# Fitting a nanobody to a nuclear transport factor 2 family protein

A surface that mixes greasy side chains with polar and charged ones poses a problem of balance: a binder must cover nonpolar atoms without burying polar groups unpartnered. Such a surface, built from helices, strands and loops, was the site on this nuclear transport factor 2 family protein from Niveispirillum. All structures and outcomes here were predicted by a model, and none was measured.

Target: MTNGTYTASAPAGAEDWVSAFFRTADACDADALAASFAERIDMRFANNPPATTREEARDGLRAFLTHLTGMRHEAHARFTDGEGVVQLATVTYILPGGREVPLPVASHLRRNEAALIDRLWIYIDLAPLFAHP

Starting nanobody: QVQLQESGGGLVQPGGSLRLSCAASGSTSNILSMGWYRQVPGKERELVATISFTDVTYFADSARGRFTISRGNAKNTVYLQMNNLKPEDTAVYYCWSIRLFQGREETWGQGTQVTVSS

Co-folded model of the target and the binder:
């Protein structure tokens, strides 16, 4: 039973690794996310300079996620290429006080031969999140 | 890179008030929090107050109830209102900010002296 979105490949039965990644992200748990990263990773979050190690990526994600009271992704489509998966989604950031900020996001995920993430490019315009009501 | 400029320090009598301001310039997009630390000679810097981009504030116990922190209309300026000042509030006050980045990208101001004495 779908929620009215079109998911390109999906996901019946056992949870695929991309869905598991975003479920972990939605728990706002930077340490759990970083457990899936390769020691060397290319992580780009919006227009920030890249994180190049697991620890840099974890620390950046933690610094951001600690400001949220919640987060959820609603996947709309996924596209596979030879370098990984791109997911198009709406991410909704939930802020202290209950304000919700839904934003379009595209995420490019790639894994190495050990099945650890070595590329995480998050294409998003965060400006509405930093705007004050 | 972010640059922080403090102002508003000075000499005040016990029980008096001061308002510190800090203007951020340069690469100020995506600032996660701004705030104030202070340092007494011979001691480590200690947190006084912060305000996040979601307007959540935090105060150290020594400041709670006497100090308030606010953000200016331009969003890149923060103010520390210090009321009922005591001699133990004498310190150099540093503006501090952290910007969204891989890990921590902290920036510190040059500091402004606050002296509370008769």
């Amino acid at each position: 039973m779908t929620n009215g979105t079109y998911t390109a490949s999906a996901p019946a039965g056992a949870e695929d690794w991309v869905s598991a990644f975003f479920r972990t992200a939605d728990a706002c748990d930077a340490d759990a996310l970083a457990a899936s990263f390769a020691e060397r990773i290319d992580m780009r979050f919006a227009n920030n300079p890249p994180a190049t190690t697991r620890e840099e990526a974890r620390d950046g994600l933690r610094a951001f996620l600690t400001h949220l009271t919640g987060m959820r992704h609603e996947a709309h489509a996924r596209f596979t290429d030879g370098e990984g998966v791109v997911q198009l989604a709406t991410v909704t950031y939930i802020l202290p006080g209950g304000r919700e900020v839904p934003l379009p996001v595209a995420s490019h995920l790639r894994r190495n031969e050990a099945a650890l993430i070595d590329r995480l490019w998050i294409y998003i315009d965060l400006a509405p999140l930093f705007a004050h009501p | 890179q972010v640059q922080l400029q403090e102002s508003g320090g000075g000499l005040v009598q016990p029980g008096g008030s001061l308002r510190l301001s800090c203007a951020a310039s340069g690469s100020t997009s995506n600032i996660l929090s701004m705030g104030w630390y202070r340092q007494v000679p011979g001691k480590e810097r200690e947190l006084v107050a912060t305000i996040s981009f979601t307007d959540v504030t935090y105060f150290a116990d020594s400041a709670r109830g006497r100090f308030t922190i606010s953000r200016g209309n331009a969003k890149n300026t923060v103010y520390l209102q210090m009321n009922n000042l005591k001699p133990e509030d004498t310190a150099v006050y540093y503006c501090w900010s952290i910007r969204l980045f891989q890990g921590r990208e902290e920036t510190w101001g040059q500091g402004t002296q606050v002296t509370v004495s008769s």

Numbering runs sequentially along each chain, without an antibody scheme. Mutations are always in the binder, whose variable loops are called CDRs. Each mutant was made from and compared with the template, the best design up to that point. The first template had no reliable pose on the target.

## Phe53Leu

Phe53, in CDR2, had no dependable contacts when it was changed to the smaller leucine. The modelled interface deteriorated. With neither design reliably placed, no structural reason could be given.

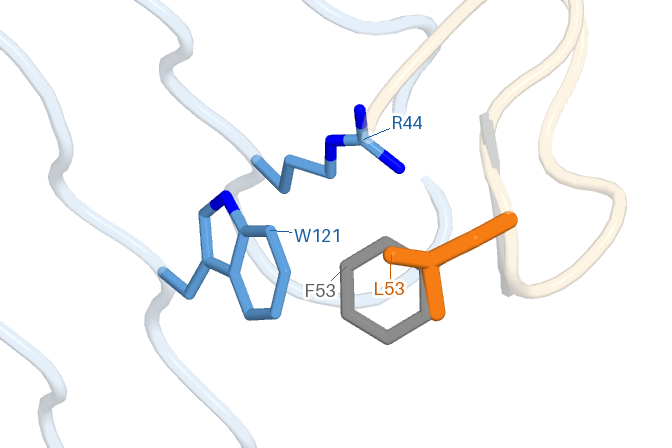
Phe53Leu near target Arg44 and Trp121, with the template overlaid on the mutant's pose (old side chain gray, new orange, target residues blue). In every panel, a dashed line is a polar contact in that particular model; the text follows the consensus of the predictions, so the two can differ.

## Leu100Asn and Phe101Trp

Two CDR3 residues without established partners changed together, one becoming polar and the other larger. This pair made the modelled interface deteriorate, and the pose remained uncertain.

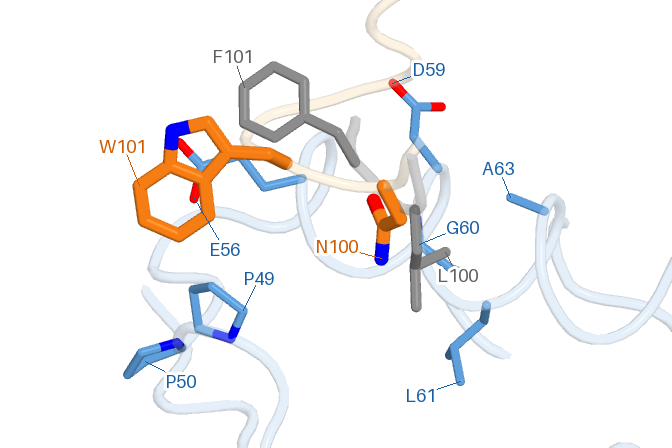
Leu100Asn and Phe101Trp near target Pro49, Glu56 and Leu61, with the template overlaid on the mutant's pose.

## Leu32Arg and Ser52Asn

CDR1 gained a charge and CDR2 an amide, at positions with no known contacts. The modelled interface deteriorated, with no trustworthy pose to explain why.

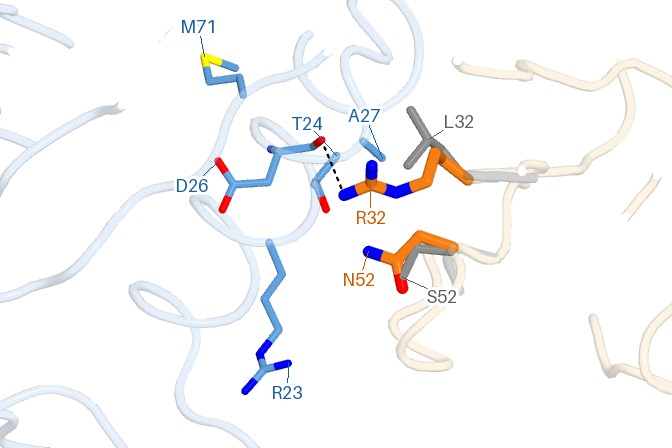
Leu32Arg and Ser52Asn near target Arg23, Asp26 and Met71, with the template overlaid on the mutant's pose.

## Asn30Tyr and Gly103Val

Neither Asn30 in CDR1 nor Gly103 in CDR3 had a defined partner, and both were enlarged. The modelled interface improved greatly, and this mutant became the template.

A confident pose emerged, with Tyr30 against target Asn48, Leu126 and Phe130. Its ring plausibly covered nonpolar surface that asparagine could not. Val103 made no consistent contact but may have stiffened its loop, so the credit could not be assigned.

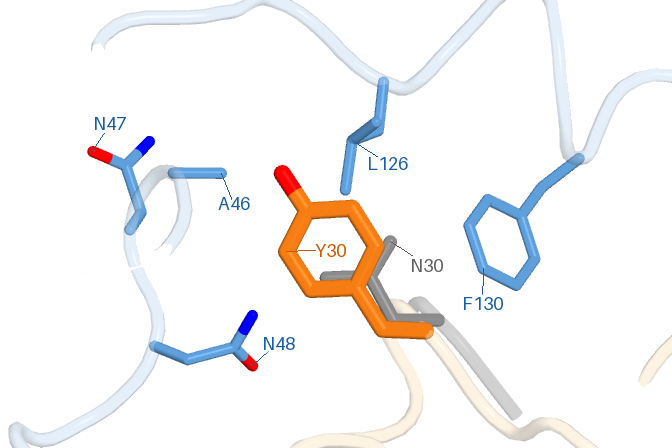
Asn30Tyr beside target Asn48, Leu126 and Phe130.

## Leu32Ile and Ser33Thr

In CDR1, Leu32 rested on target Ala63, Phe64, His67 and Phe130, while Ser33 grazed His67. With both replaced, the modelled interface deteriorated sharply and the pose became unreliable. Both new side chains branch next to the backbone, which may have crowded a close fit.

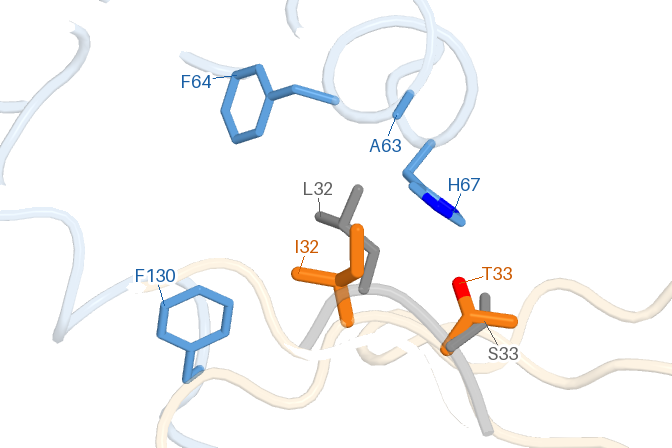
Leu32Ile and Ser33Thr beside target Ala63, Phe64, His67 and Phe130.

## Leu100Glu and Glu105Leu

This mutant exchanged a leucine and a glutamate within CDR3. Leu100 had lain against target Phe45, Asn48 and Phe64, whereas Glu105 only brushed Gly60. A large deterioration of the modelled interface followed, leaving no dependable pose. Burying a carboxylate between phenylalanines would be costly, although Glu105Leu may also have contributed.

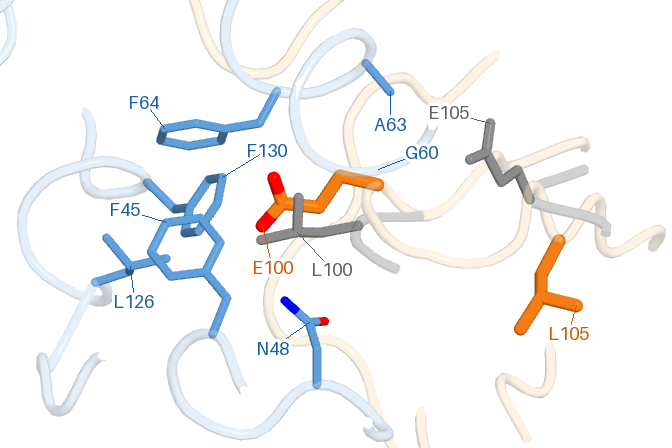
Leu100Glu and Glu105Leu near target Phe45, Asn48, Gly60 and Phe64.

## Phe53Leu and Leu100Asn

Binder Phe53 now sat against target His67, Leu129 and Phe130, and Leu100 against Phe45, Asn48 and Phe64. Changing both made the modelled interface deteriorate severely. The pose was lost, perhaps because two hydrophobic contacts were weakened at once.

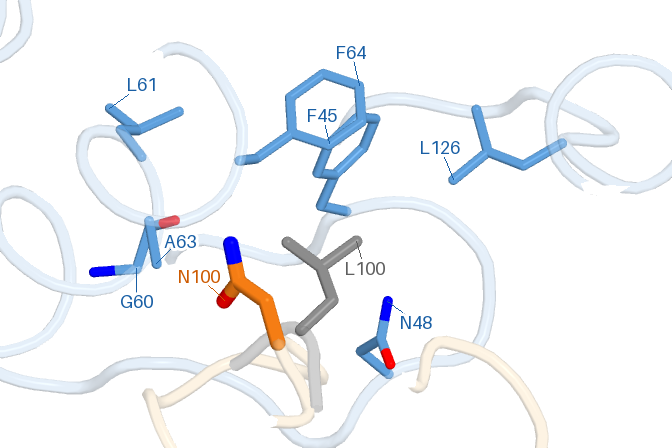
Leu100Asn near target Phe45, Asn48 and Phe64, overlaid on the template's pose.

## Phe53Leu

Here only the ring touching target His67, Leu129 and Phe130 was replaced. The modelled interface deteriorated greatly, and no reliable pose survived. This mutation was therefore damaging by itself. Leucine is also hydrophobic, so the reach and flat face of phenylalanine probably mattered.

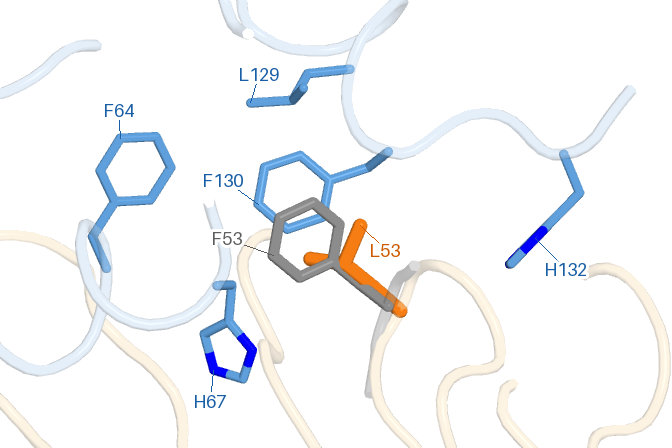
Phe53Leu near target His67, Leu129 and Phe130, overlaid on the template's pose.

## Tyr30Asn and Glu105Asp

Tyr30, which covered target Asn48, Leu126 and Phe130, reverted to asparagine, and Glu105, at the edge of Gly60, was shortened. The modelled interface deteriorated steeply. The pose became uncertain despite Val103, which supported a role for the tyrosine without excluding an effect of Asp105.

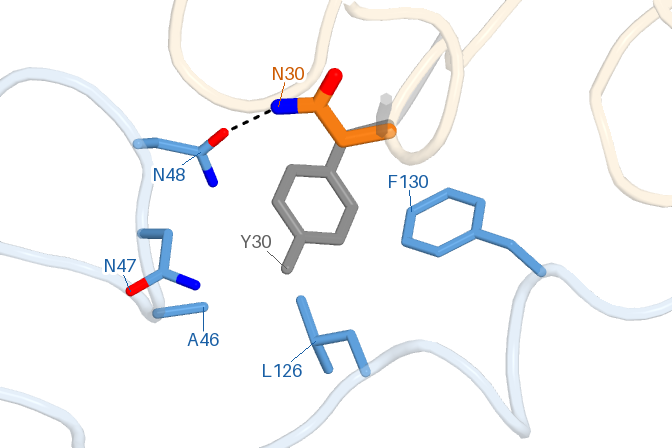
Tyr30Asn beside target Asn48, Leu126 and Phe130.

## Phe101Tyr

A hydroxyl was added to Phe101, the CDR3 ring contacting target Met43, Phe45, Asn48, Gly60 and Leu61. The modelled interface deteriorated. Tyr101 kept these partners except Leu61, and its polar tip may have been poorly suited to the largely nonpolar surroundings.

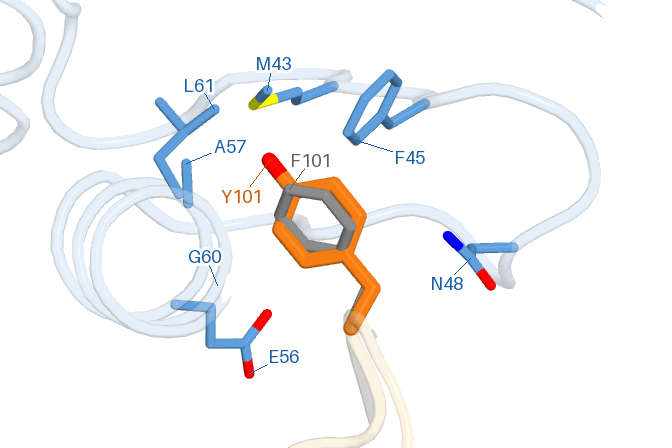
Phe101Tyr among target Met43, Phe45, Asn48, Gly60 and Leu61.

## Ser52Ala

Ser52 in CDR2, which only skimmed target His67, lost its hydroxyl. The modelled interface improved, making this the new template. Ala52 touched His67 just as lightly, and binder Thr54 lost its contact with target Leu95, so the contacts did not explain the gain.

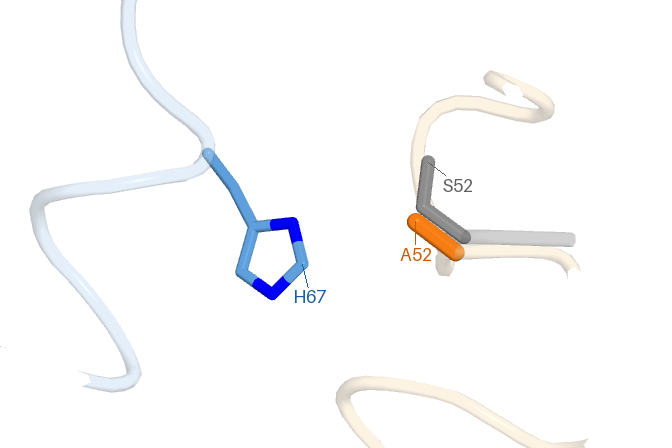
Ser52Ala beside target His67.

## Asp55Trp and Phe101Leu

Asp55 in CDR2 hydrogen-bonded to target His132, and Phe101 touched Met43, Phe45, Asn48, Ala51, Gly60 and Leu61. With both mutated, the modelled interface deteriorated drastically and had no reliable pose. The missing hydrogen bond, tryptophan's bulk or leucine's shape could each have been responsible.

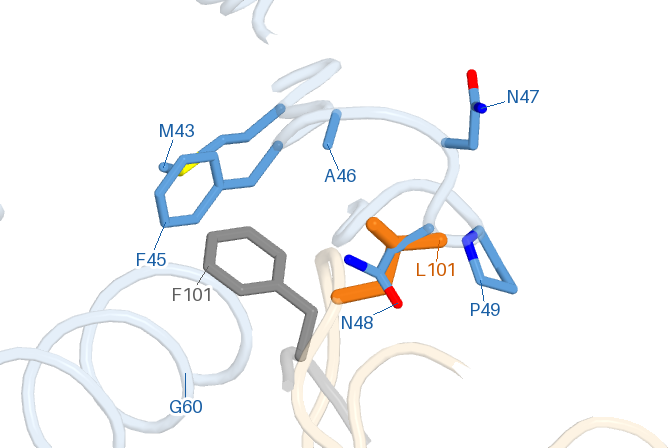
Phe101Leu near target Met43, Phe45 and Gly60, overlaid on the template's pose.

## Phe53Leu and Arg99Asn

Phe53 still met target His67, Leu129 and Phe130, while Arg99 in CDR3 hydrogen-bonded to Asn48. Replacing them brought a large deterioration in the modelled interface and an uncertain pose. Phe53Leu alone had done this before, so little could be learned about position 99.

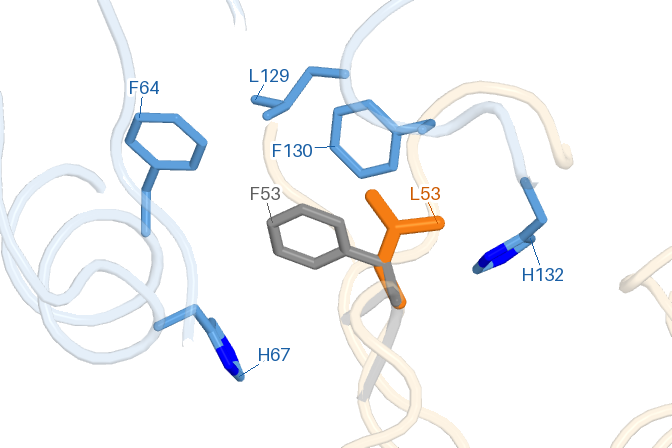
Phe53Leu near target His67, Leu129 and Phe130, overlaid on the template's pose.

## Ser33Asp and Phe101Met

Ser33, in slight contact with target His67, became acidic, and Phe101, spanning the patch around Met43 and Phe45, became a flexible methionine. The modelled interface improved, and both mutations entered the template.

Asp33 hydrogen-bonded to His67, whose ring can donate to a carboxylate. Met101 kept target Met43, Phe45, Asn48 and Gly60 but gave up Ala51 and Leu61, while binder Leu100 newly reached target Phe130. The hydrogen bond, a resettling of CDR3 or both may have helped. Evidently contact with Leu61 was not essential.

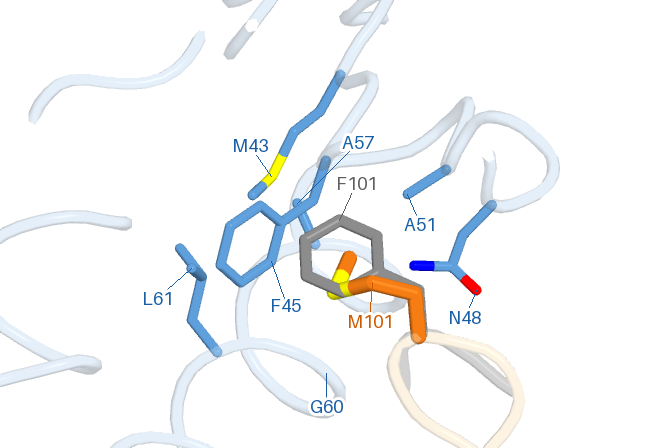
Phe101Met among target Met43, Phe45, Asn48 and Gly60.

## Glu106Lys

The charge was reversed at Glu106, a CDR3 residue with no lasting target contact. The modelled interface was essentially unchanged, so the template stayed. Lys106 found no partner either.

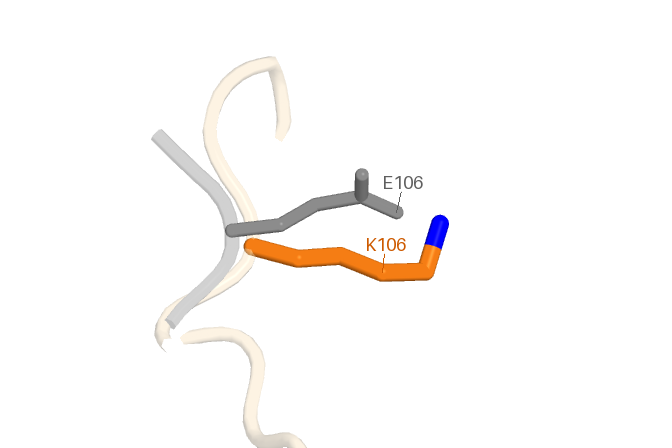
Glu106Lys, with no target residue close enough to draw.

## Arg99Lys and Glu106Lys

In this template Arg99, like Glu106, had no consistent partner. Turning both into lysine left the modelled interface about the same, and the pair was not kept. Neither lysine engaged the target.

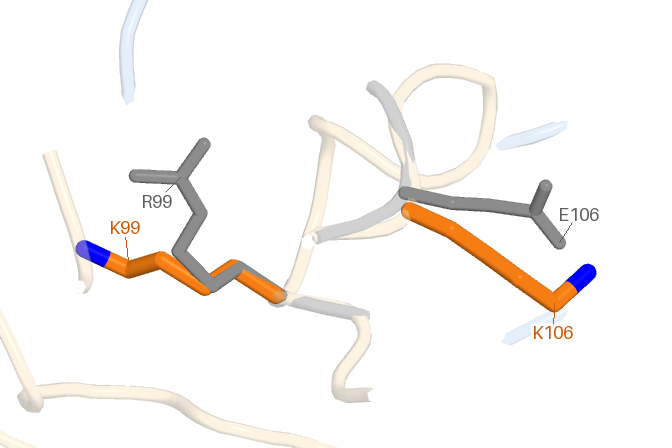
Arg99Lys and Glu106Lys, with no target residue in drawing range.

## Tyr58Lys and Arg99Lys

Tyr58 in CDR2 and Arg99 both lacked persistent target contacts. The modelled interface held steady when they were replaced, and the template was retained. Both lysines stayed clear of the target, which probably explained why this ring was dispensable.

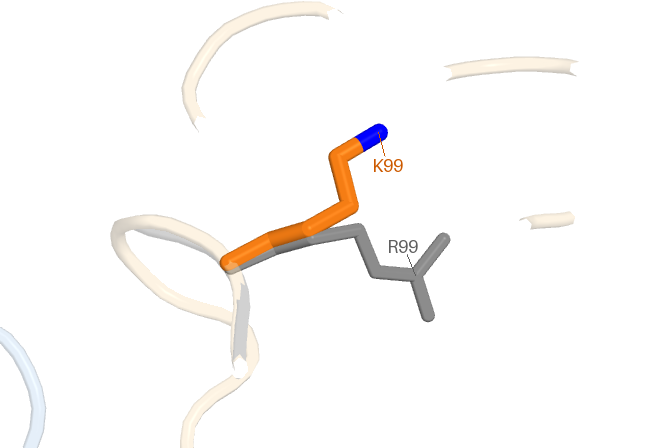
Arg99Lys, with no target residue near enough to show.

## Arg99Lys

The unpartnered Arg99 was changed alone, keeping its positive charge. No appreciable change appeared in the modelled interface, and the mutation was not adopted. Lys99 likewise made no stable contact.

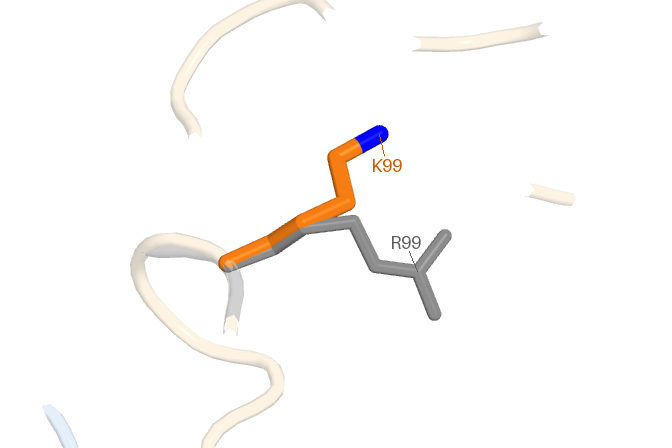
Arg99Lys, without any nearby target residue to draw.

## What the predictions favor

The best design carried Asn30Tyr, Ser33Asp, Ser52Ala, Phe101Met and Gly103Val. Its modelled interface was confidently placed and greatly improved over the start.

Final nanobody: QVQLQESGGGLVQPGGSLRLSCAASGSTSYILDMGWYRQVPGKERELVATIAFTDVTYFADSARGRFTISRGNAKNTVYLQMNNLKPEDTAVYYCWSIRLMQVREETWGQGTQVTVSS

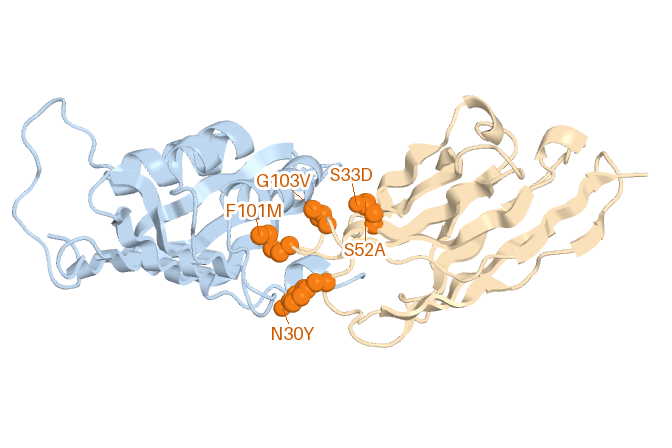
The final complex, with the target pale blue, the binder pale orange and side chains that differ from the start as orange spheres.

The predictions favor a hydrophobic core around target Phe130, contacted by binder Tyr30, Leu32, Phe53 and Leu100. That means aromatic rings at positions 30 and 53 and leucines at 32 and 100, with the evidence cleanest for Phe53. Position 101 appears to suit a large nonpolar side chain, methionine or phenylalanine, against target Met43 and Phe45.

Beside this core, the models favor a hydrogen-bond acceptor at 33 for target His67 and alanine at 52. At the rim, binder Val103 ended up against target Asp59 and Ala63. Binder Arg104 formed a salt bridge with Asp59, though it lay near the like-charged Arg58 and was never varied. Positions 58, 99 and 106 tolerated lysine without gain.

The changes to avoid are leucine at 53 and tyrosine at 101. Less certainly, since they were tested only in pairs, the predictions also disfavor asparagine at 30, polar side chains at 100, and branching next to the backbone at 32 and 33.